Student: How does a nanobody grip a site where acidic side chains lie among aromatic rings? The target is a DUF2004 domain-containing protein from Clostridia.

Target: MNITEILNILDENNLSEIEELRSEEDLLLVKFYFDFDEDVLNAAKAYANEESDYEFESIEWIKEYFIPYLYDFANDEVLSIIEEIVDELDVSGEIMAFQMDSNNSNYVQFMALFTNGLDDITIEEVVKDFI

Starting nanobody: QVQLQESGGGLVQAGESLRLSCAASGGTLTAYNMGWFRQAPGKEREFVASITAVFGRTYAMDFVKGRFTISRDNSKNTLYLQMNSLKPEDTAVYYCAAASPGSVYRSESAYAYWGQGTQVTVSS

Modelled complex:
């Protein structure tokens, strides 16, 4: 498995603070962050205002609309990058997003698991040692 | 805390169609990644299809691809599974489930909230 090229693709797609947590010939677990820019934060606010009857920045507005928008946006962007790696390098890839800090909605932390020929290994099993 | 209730199961003949519904209460459906699972007699529960929280990307396993379609109606707070060209192998209890955003798409362990299930029986 070409671990160096996996890491290069992650870096070229502006994922930040990329850290190898476990690195073996046919298994790579990495941690990184997806950072929201102001345009995305404003889009999440517009979605929450448009789609909900809750008051701006109420608990329900944040929990049921604003935060789910940000997670789903981050998942879509990160999964698109993972799919590029999977297709180009003929590997398997999984992602896991972590709970956002209640005081900081500017990023989502991810872990990604890349494998080659390891059909019985899941990201949930591998990440246990690191959470 | 979201609560989920499936309906629409029943007995049908091979080649027929069914539409399953999953009504959500106590939470907004678009706050969760939603999935359908099934459990045939004597087998482990298996992932069927999922839809992402806000942008609605869908995934389905190869064994149902082109036959089953996951969808939702946000105004009714309801998830659906349209099942076409049913086969006897599709006989199972079908469950809807909800996961917090950012969970692994196909893993049962990512889903925190589950319905009680609805029986689908396909006769040959």
């Amino acid at each position: 498995m070409n671990i160096t090229e996996i890491l290069n693709i992650l870096d070229e797609n502006n994922l930040s603070e990329i850290e190898e947590l476990r690195s073996e010939e046919d298994l790579l677990l990495v941690k990184f962050y997806f950072d929201f820019d102001e345009d995305v934060l404003n889009a999440a606010k517009a979605y929450a205002n448009e789609e909900s009857d809750y008051e701006f920045e109420s608990i329900e507005w944040i929990k049921e609309y604003f935060i789910p928008y940000l997670y789903d946006f981050a998942n879509d962007e990160v999964l698109s990058i993972i799919e590029e790696i999977v297709d180009e390098l003929d590997v398997s890839g999984e992602i896991m997003a972590f709970q956002m800090d209640s005081n900081n909605s500017n990023y989502v932390q991810f872990m990604a698991l890349f494998t080659n020929g390891l059909d019985d290994i899941t990201i949930e099993e591998v990440v246990k040692d690191f959470i | 805390q979201v609560q989920l209730q499936e309906s629409g199961g029943g007995l049908v003949q091979a080649g027929e169609s069914l539409r399953l519904s999953c009504a959500a209460s106590g939470g907004t459906l678009t706050a969760y990644n939603m999935g359908w699972f099934r459990q045939a007699p004597g087998k482990e529960r298996e992932f069927v299809a999922s839809i992402t929280a806000v942008f609605g990307r869908t995934y389905a396993m190869d064994f149902v691809k082109g036959r089953f379609t996951i969808s939702r109606d946000n105004s009714k707070n309801t998830l659906y599974l349209q099942m076409n060209s049913l086969k006897p192998e599709d006989t199972a209890v079908y469950y809807c489930a909800a996961a917090s955003p950012g969970s692994v798409y196909r893993s049962e362990s990512a889903y925190a909230y589950w319905g009680q299930g609805t029986q689908v029986t396909v006769s040959s």

Tutor: It has to cover the rings without stranding the carboxylates away from water or polar partners. Every structure and outcome here is a computed prediction about the interface, not a measurement. Numbering runs sequentially along each chain, not by an antibody scheme.

Student: The G102A/S107L variant and the starting design are predicted to bind about equally. True or false?

Tutor: False; it is predicted to bind worse. In the binder's CDR3, Gly102 makes a backbone-to-backbone hydrogen bond with target Ala97, and Ser107 hydrogen-bonds to target Glu124. Leucine lacks that hydroxyl, but the variant has no reliable pose, and neither mutation can be blamed alone.

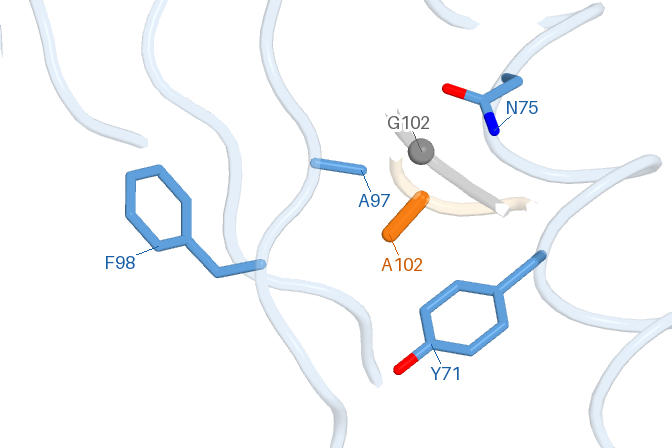
G102A near target Tyr71, Asn75 and Ala97, with the old side chain gray, the new one orange and target residues blue. Throughout, dashed lines are the polar contacts of just the one model drawn; a bond that most other predictions lack is treated as absent in the text.

Student: Is V104R/S107R likely to strengthen binding?

Tutor: No, it is predicted to weaken it greatly. Binder Val104 originally rests against target Met96, while binder Ser107 bonds to target Glu124. The variant's placement is uncertain, but a long, charged arginine may suit valine's nonpolar spot poorly, even on an acidic target.

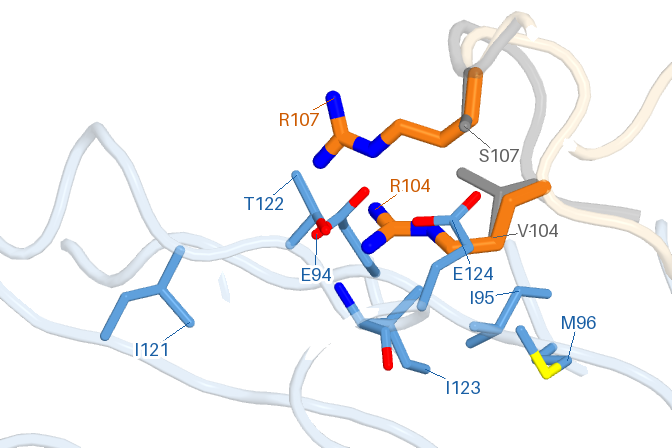
V104R/S107R laid onto the earlier pose, near target Glu94, Met96 and Glu124.

Student: If the starting design acquires R57H/Y59A, which way would binding move?

Tutor: Probably nowhere; the prediction stays flat. In CDR2, Arg57 forms a salt bridge with target Asp76, and histidine offers a hydrogen bond instead, which may be enough. Binder position 59 has no steady contact with either side chain. Neither mutation is kept.

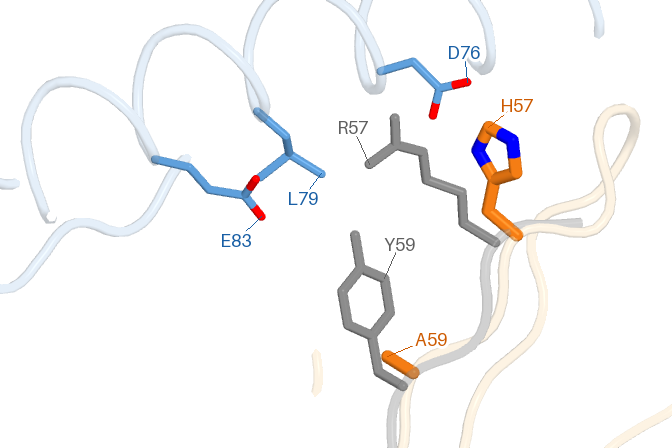
R57H/Y59A near target Asp76, Leu79 and Glu83.

Student: T28D/V104G leaves predicted binding about the same. True or false?

Tutor: False; it is expected to bind worse. Thr28 in CDR1 hydrogen-bonds to target Glu64, which an aspartate might repel, and glycine removes the side chain that meets target Met96. With no dependable pose, either explanation remains possible.

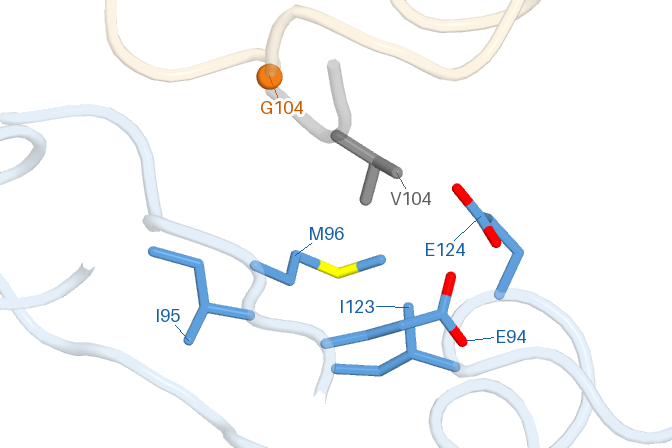
V104G near target Ile95, Met96 and Ile123.

Student: Should V54R/R57H strengthen binding?

Tutor: No, predicted binding falls sharply. Binder Val54 nestles among target Tyr47, Pro68, Tyr69 and Asp72, its backbone bonding to that aspartate. The variant cannot be placed confidently. Since R57H is tolerated alongside Y59A, the likelier cause is arginine crowding a niche that fits valine.

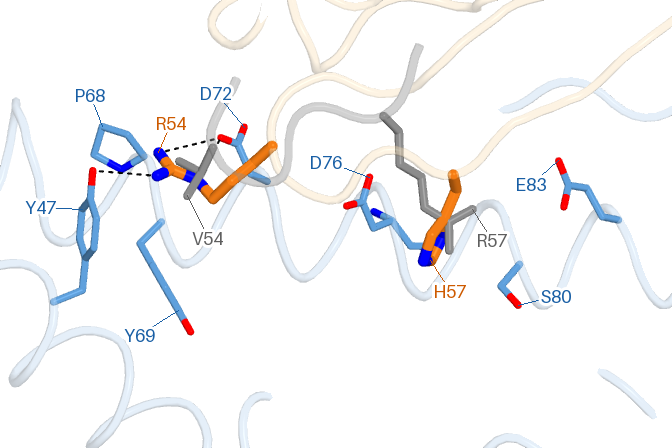
V54R/R57H near target Tyr47, Pro68, Tyr69, Asp72 and Asp76.

Student: Suppose the starting design acquires P101N/V104I. Where does binding go?

Tutor: Upward, the prediction says. Binder Pro101 lies against target Tyr71, which asparagine only grazes. At binder position 104, valine's contact with target Met96 gives way to isoleucine's with Asn75. Binder Gly102 also gains a backbone hydrogen bond to that asparagine, and binder Tyr105 now meets target Met96 and Glu124. CDR3 seems to settle differently, and this pair becomes the best design so far.

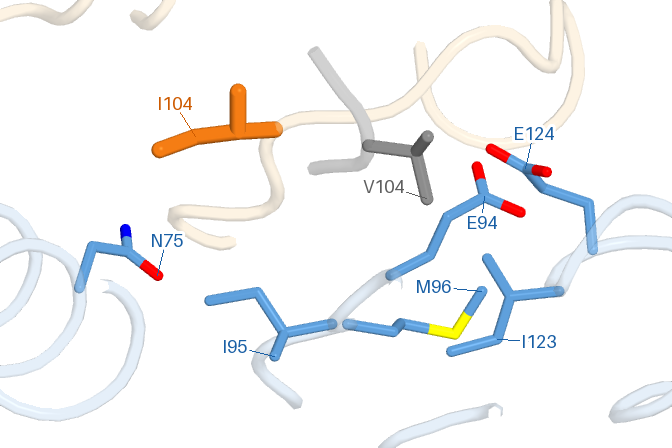
V104I near target Asn75, Ile95 and Met96.

Student: The N101P/G102A variant and that design should bind about equally. True or false?

Tutor: False; it is predicted to bind better. The restored proline presses against target Pro68 and Tyr71, and its backbone bonds to Asn75. Alanine, replacing the glycine that bonded there, contacts target Tyr71 and Ala97, while binder Ile104 reaches target Ile95. Closer nonpolar packing may explain the gain. The best design so far now differs from the start by G102A/V104I.

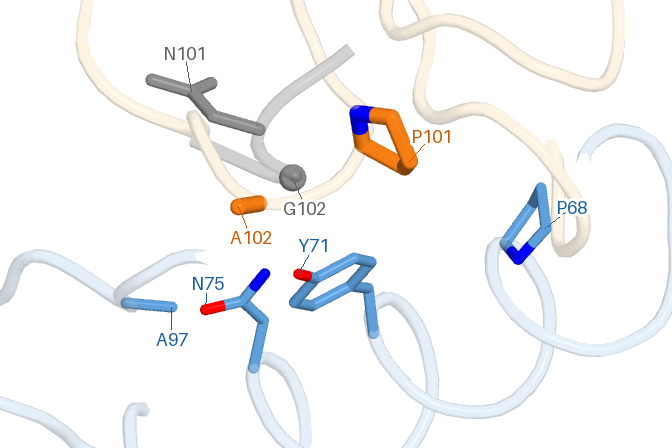
N101P/G102A, with the old binder laid onto the new pose, near target Pro68, Tyr71, Asn75 and Ala97.

Student: Is Y105F/S107L likely to improve on that?

Tutor: No, modelled binding is far worse. Binder Tyr105 leans on target Met96 and Glu124, whereas phenylalanine finds no lasting contact. Binder Leu107 packs against that glutamate, which serine only brushed. Losing two hydroxyls and putting hydrocarbon beside a carboxylate is plausibly costly.

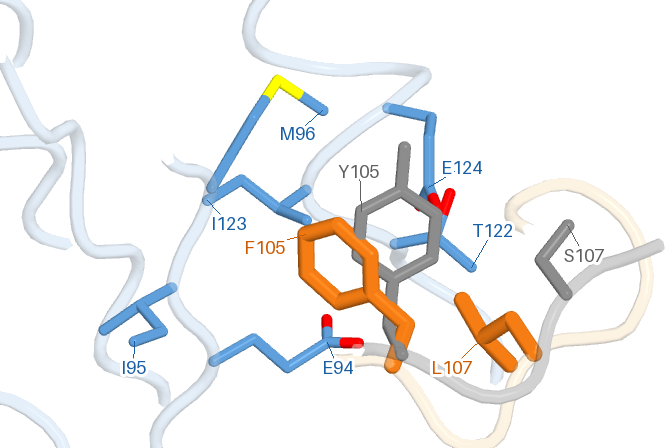
Y105F/S107L near target Glu94, Met96 and Glu124.

Student: If the best design so far takes S107L/A110S, which way does binding move?

Tutor: Steeply downward, by prediction. Leucine, like the serine it replaces, only skims target Glu124, as does the new Ser110 in CDR3. Elsewhere, binder Ile104 loses target Asn75 and binder Tyr105 loses target Glu124. The mutated residues' own contacts explain little, so the loop may be disturbed.

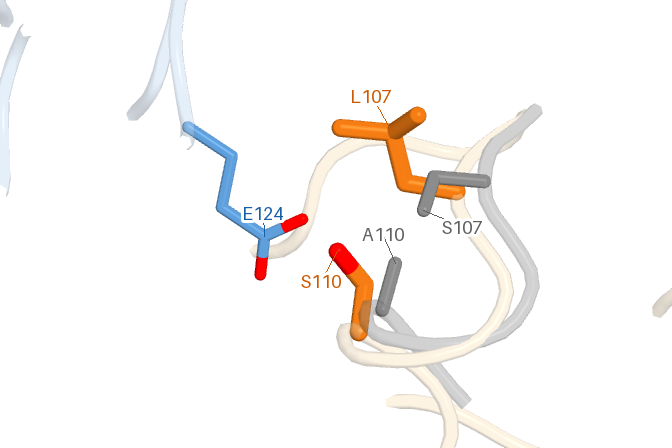
S107L/A110S near target Glu124.

Student: A99P/Y105F makes little difference to predicted binding. True or false?

Tutor: False; it is predicted to be far worse, with no trustworthy pose. Binder Ala99 has no steady target contact, but proline could constrain CDR3's backbone. Phenylalanine may again forfeit tyrosine's contacts with target Met96 and Glu124.

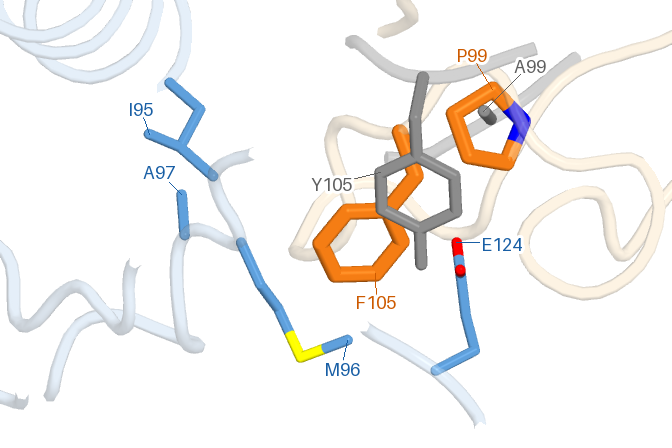
A99P/Y105F near target Ile95, Met96, Ala97 and Glu124.

Student: Is S100D/S107L likely to strengthen binding?

Tutor: No, it is expected to weaken it. Binder Ser100 has no steady partner, and aspartate only grazes target Tyr71, adding negative charge near an acidic surface. Leucine lies against target Glu124. Every round containing S107L has fared worse, though none isolates it.

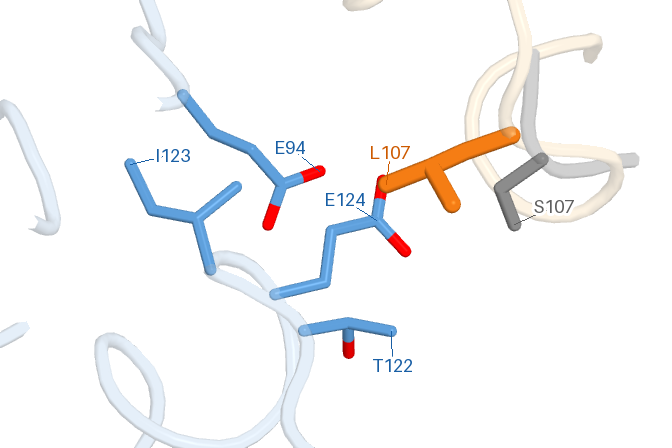
S107L near target Glu94, Thr122 and Glu124.

Student: And with Y105S/S107R, where would binding move?

Tutor: Upward, in the prediction. Binder Ser105 trades tyrosine's packing for a hydrogen bond to target Glu124. Binder Arg107 reaches much farther than serine, forming salt bridges with target Glu94 and Glu124 and lying against Thr122. Both acids now have polar partners, a plausible reason for the gain, and the pair is kept. S107R also appears in the unfavorable V104R/S107R, so its company seems to matter.

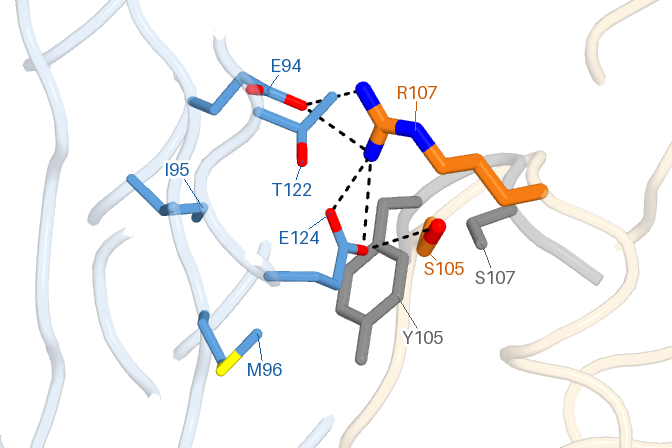
Y105S/S107R near target Glu94, Met96, Thr122 and Glu124.

Student: The T28I/R107S variant and this new design should bind about equally. True or false?

Tutor: True, as modelled. Binder Ile28 packs against target Glu64 and Tyr65, which threonine only brushes, while binder Ser107 gives up the salt bridges. Either the effects offset each other, or those bridges matter less than they appear to. The pair is not kept.

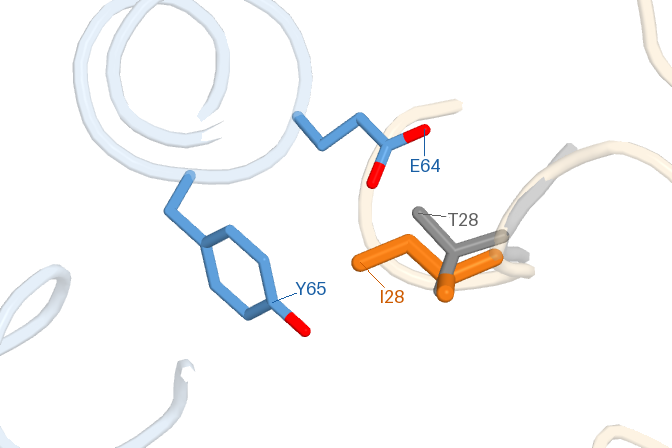
T28I near target Glu64 and Tyr65.

Student: Is T28I/A53G likely to help binding?

Tutor: No, it is predicted to be neutral, so the design stays unchanged. Isoleucine again meets target Glu64 and Tyr65, and binder position 53 hardly touches target Asp72 as alanine or glycine. The added packing brings no evident benefit, which makes offsetting in the previous round less convincing.

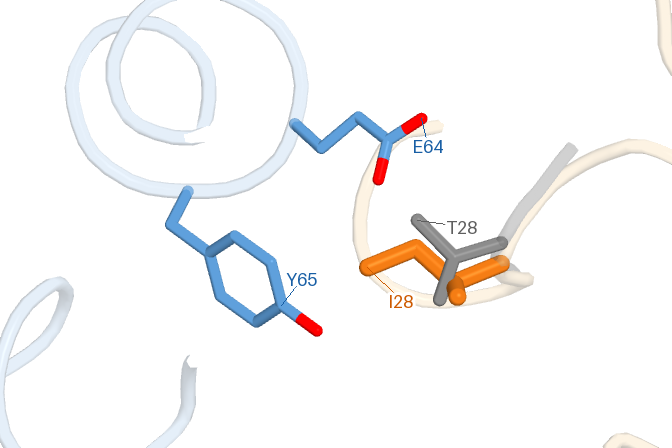
T28I beside target Glu64 and Tyr65.

Student: Imagine adding A31S/A102V. Which way does binding go?

Tutor: Far downward, by prediction. Ser31 in CDR1 keeps alanine's contact with target Glu64 and adds a hydrogen bond to its backbone. Binder Val102 retains target Tyr71 and Asn75 and also touches Ala97 and Phe98. These contacts don't explain the loss, although a branched valine might strain the loop.

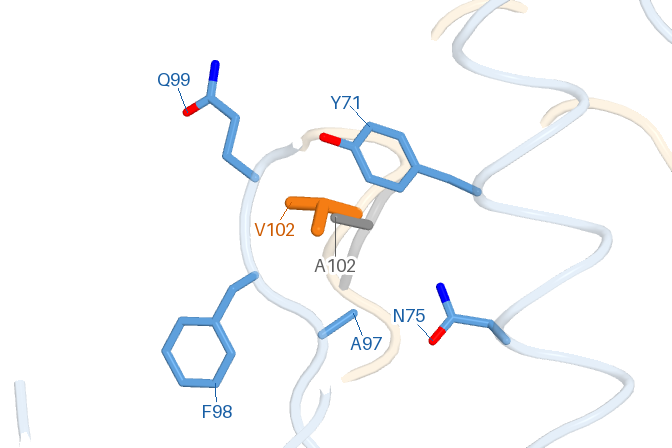
A102V near target Tyr71, Asn75, Ala97 and Phe98.

Student: T52K/F55R should bind about as well as the best design so far. True or false?

Tutor: False; predicted binding is far worse. Binder Phe55 sits against target Tyr69, Asp72 and Phe73, and binder Thr52 grazes that aspartate. The variant adopts a different pose, with its lysine against target Glu83 and its arginine bridging to Glu77. The new charge pairing apparently cannot replace the aromatic packing.

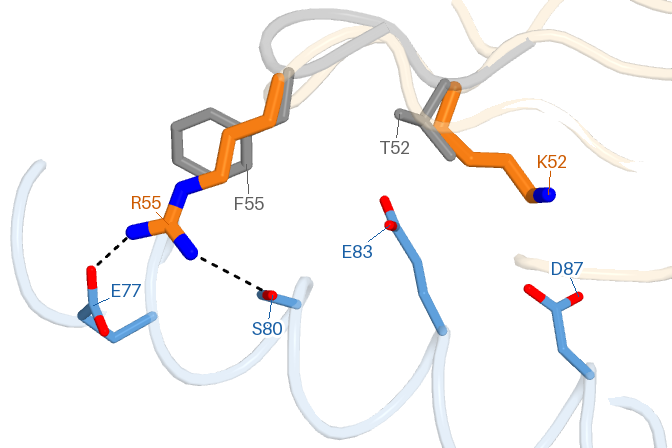
T52K/F55R, with the old binder laid onto the new pose, near target Glu77 and Glu83.

Student: Which design comes out best overall?

Tutor: The one carrying G102A/V104I/Y105S/S107R, which has a confidently modelled interface and is predicted to bind far better than the start.

Its sequence: QVQLQESGGGLVQAGESLRLSCAASGGTLTAYNMGWFRQAPGKEREFVASITAVFGRTYAMDFVKGRFTISRDNSKNTLYLQMNSLKPEDTAVYYCAAASPASISRRESAYAYWGQGTQVTVSS

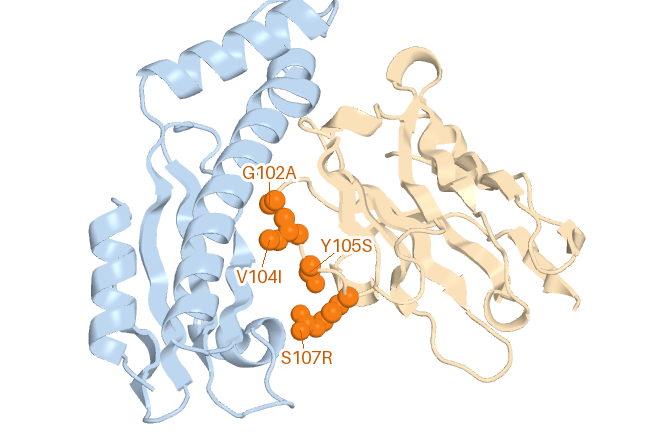
The final complex, target pale blue and binder pale orange, with side chains that differ from the start as orange spheres.

Student: So what does this target want from a binder?

Tutor: The predictions favor a nonpolar core with polar partners for the surrounding acids. In CDR2, Val54 and Phe55 cover the helical patch around target Tyr69, their backbones bonding to Asp72. In CDR3, Pro101 and a small Ala102 lie against target Tyr71, while binder Ile104 meets target Asn75, Leu79 and Ile95. In CDR1, Ala31 rests on target Glu64.

For the acids, they favor arginine or histidine at binder position 57 facing target Asp76, and binder Ser105 with Arg107 facing target Glu124 and Glu94, though that arginine may be dispensable. They disfavor variants with arginine at binder positions 54, 55 or 104, leucine at 107 or phenylalanine at 105, as well as T28D/V104G and A31S/A102V. Each warning rests on paired mutations, but together they suggest preserving the snug nonpolar contacts and offering positive charge only where it displaces none of them.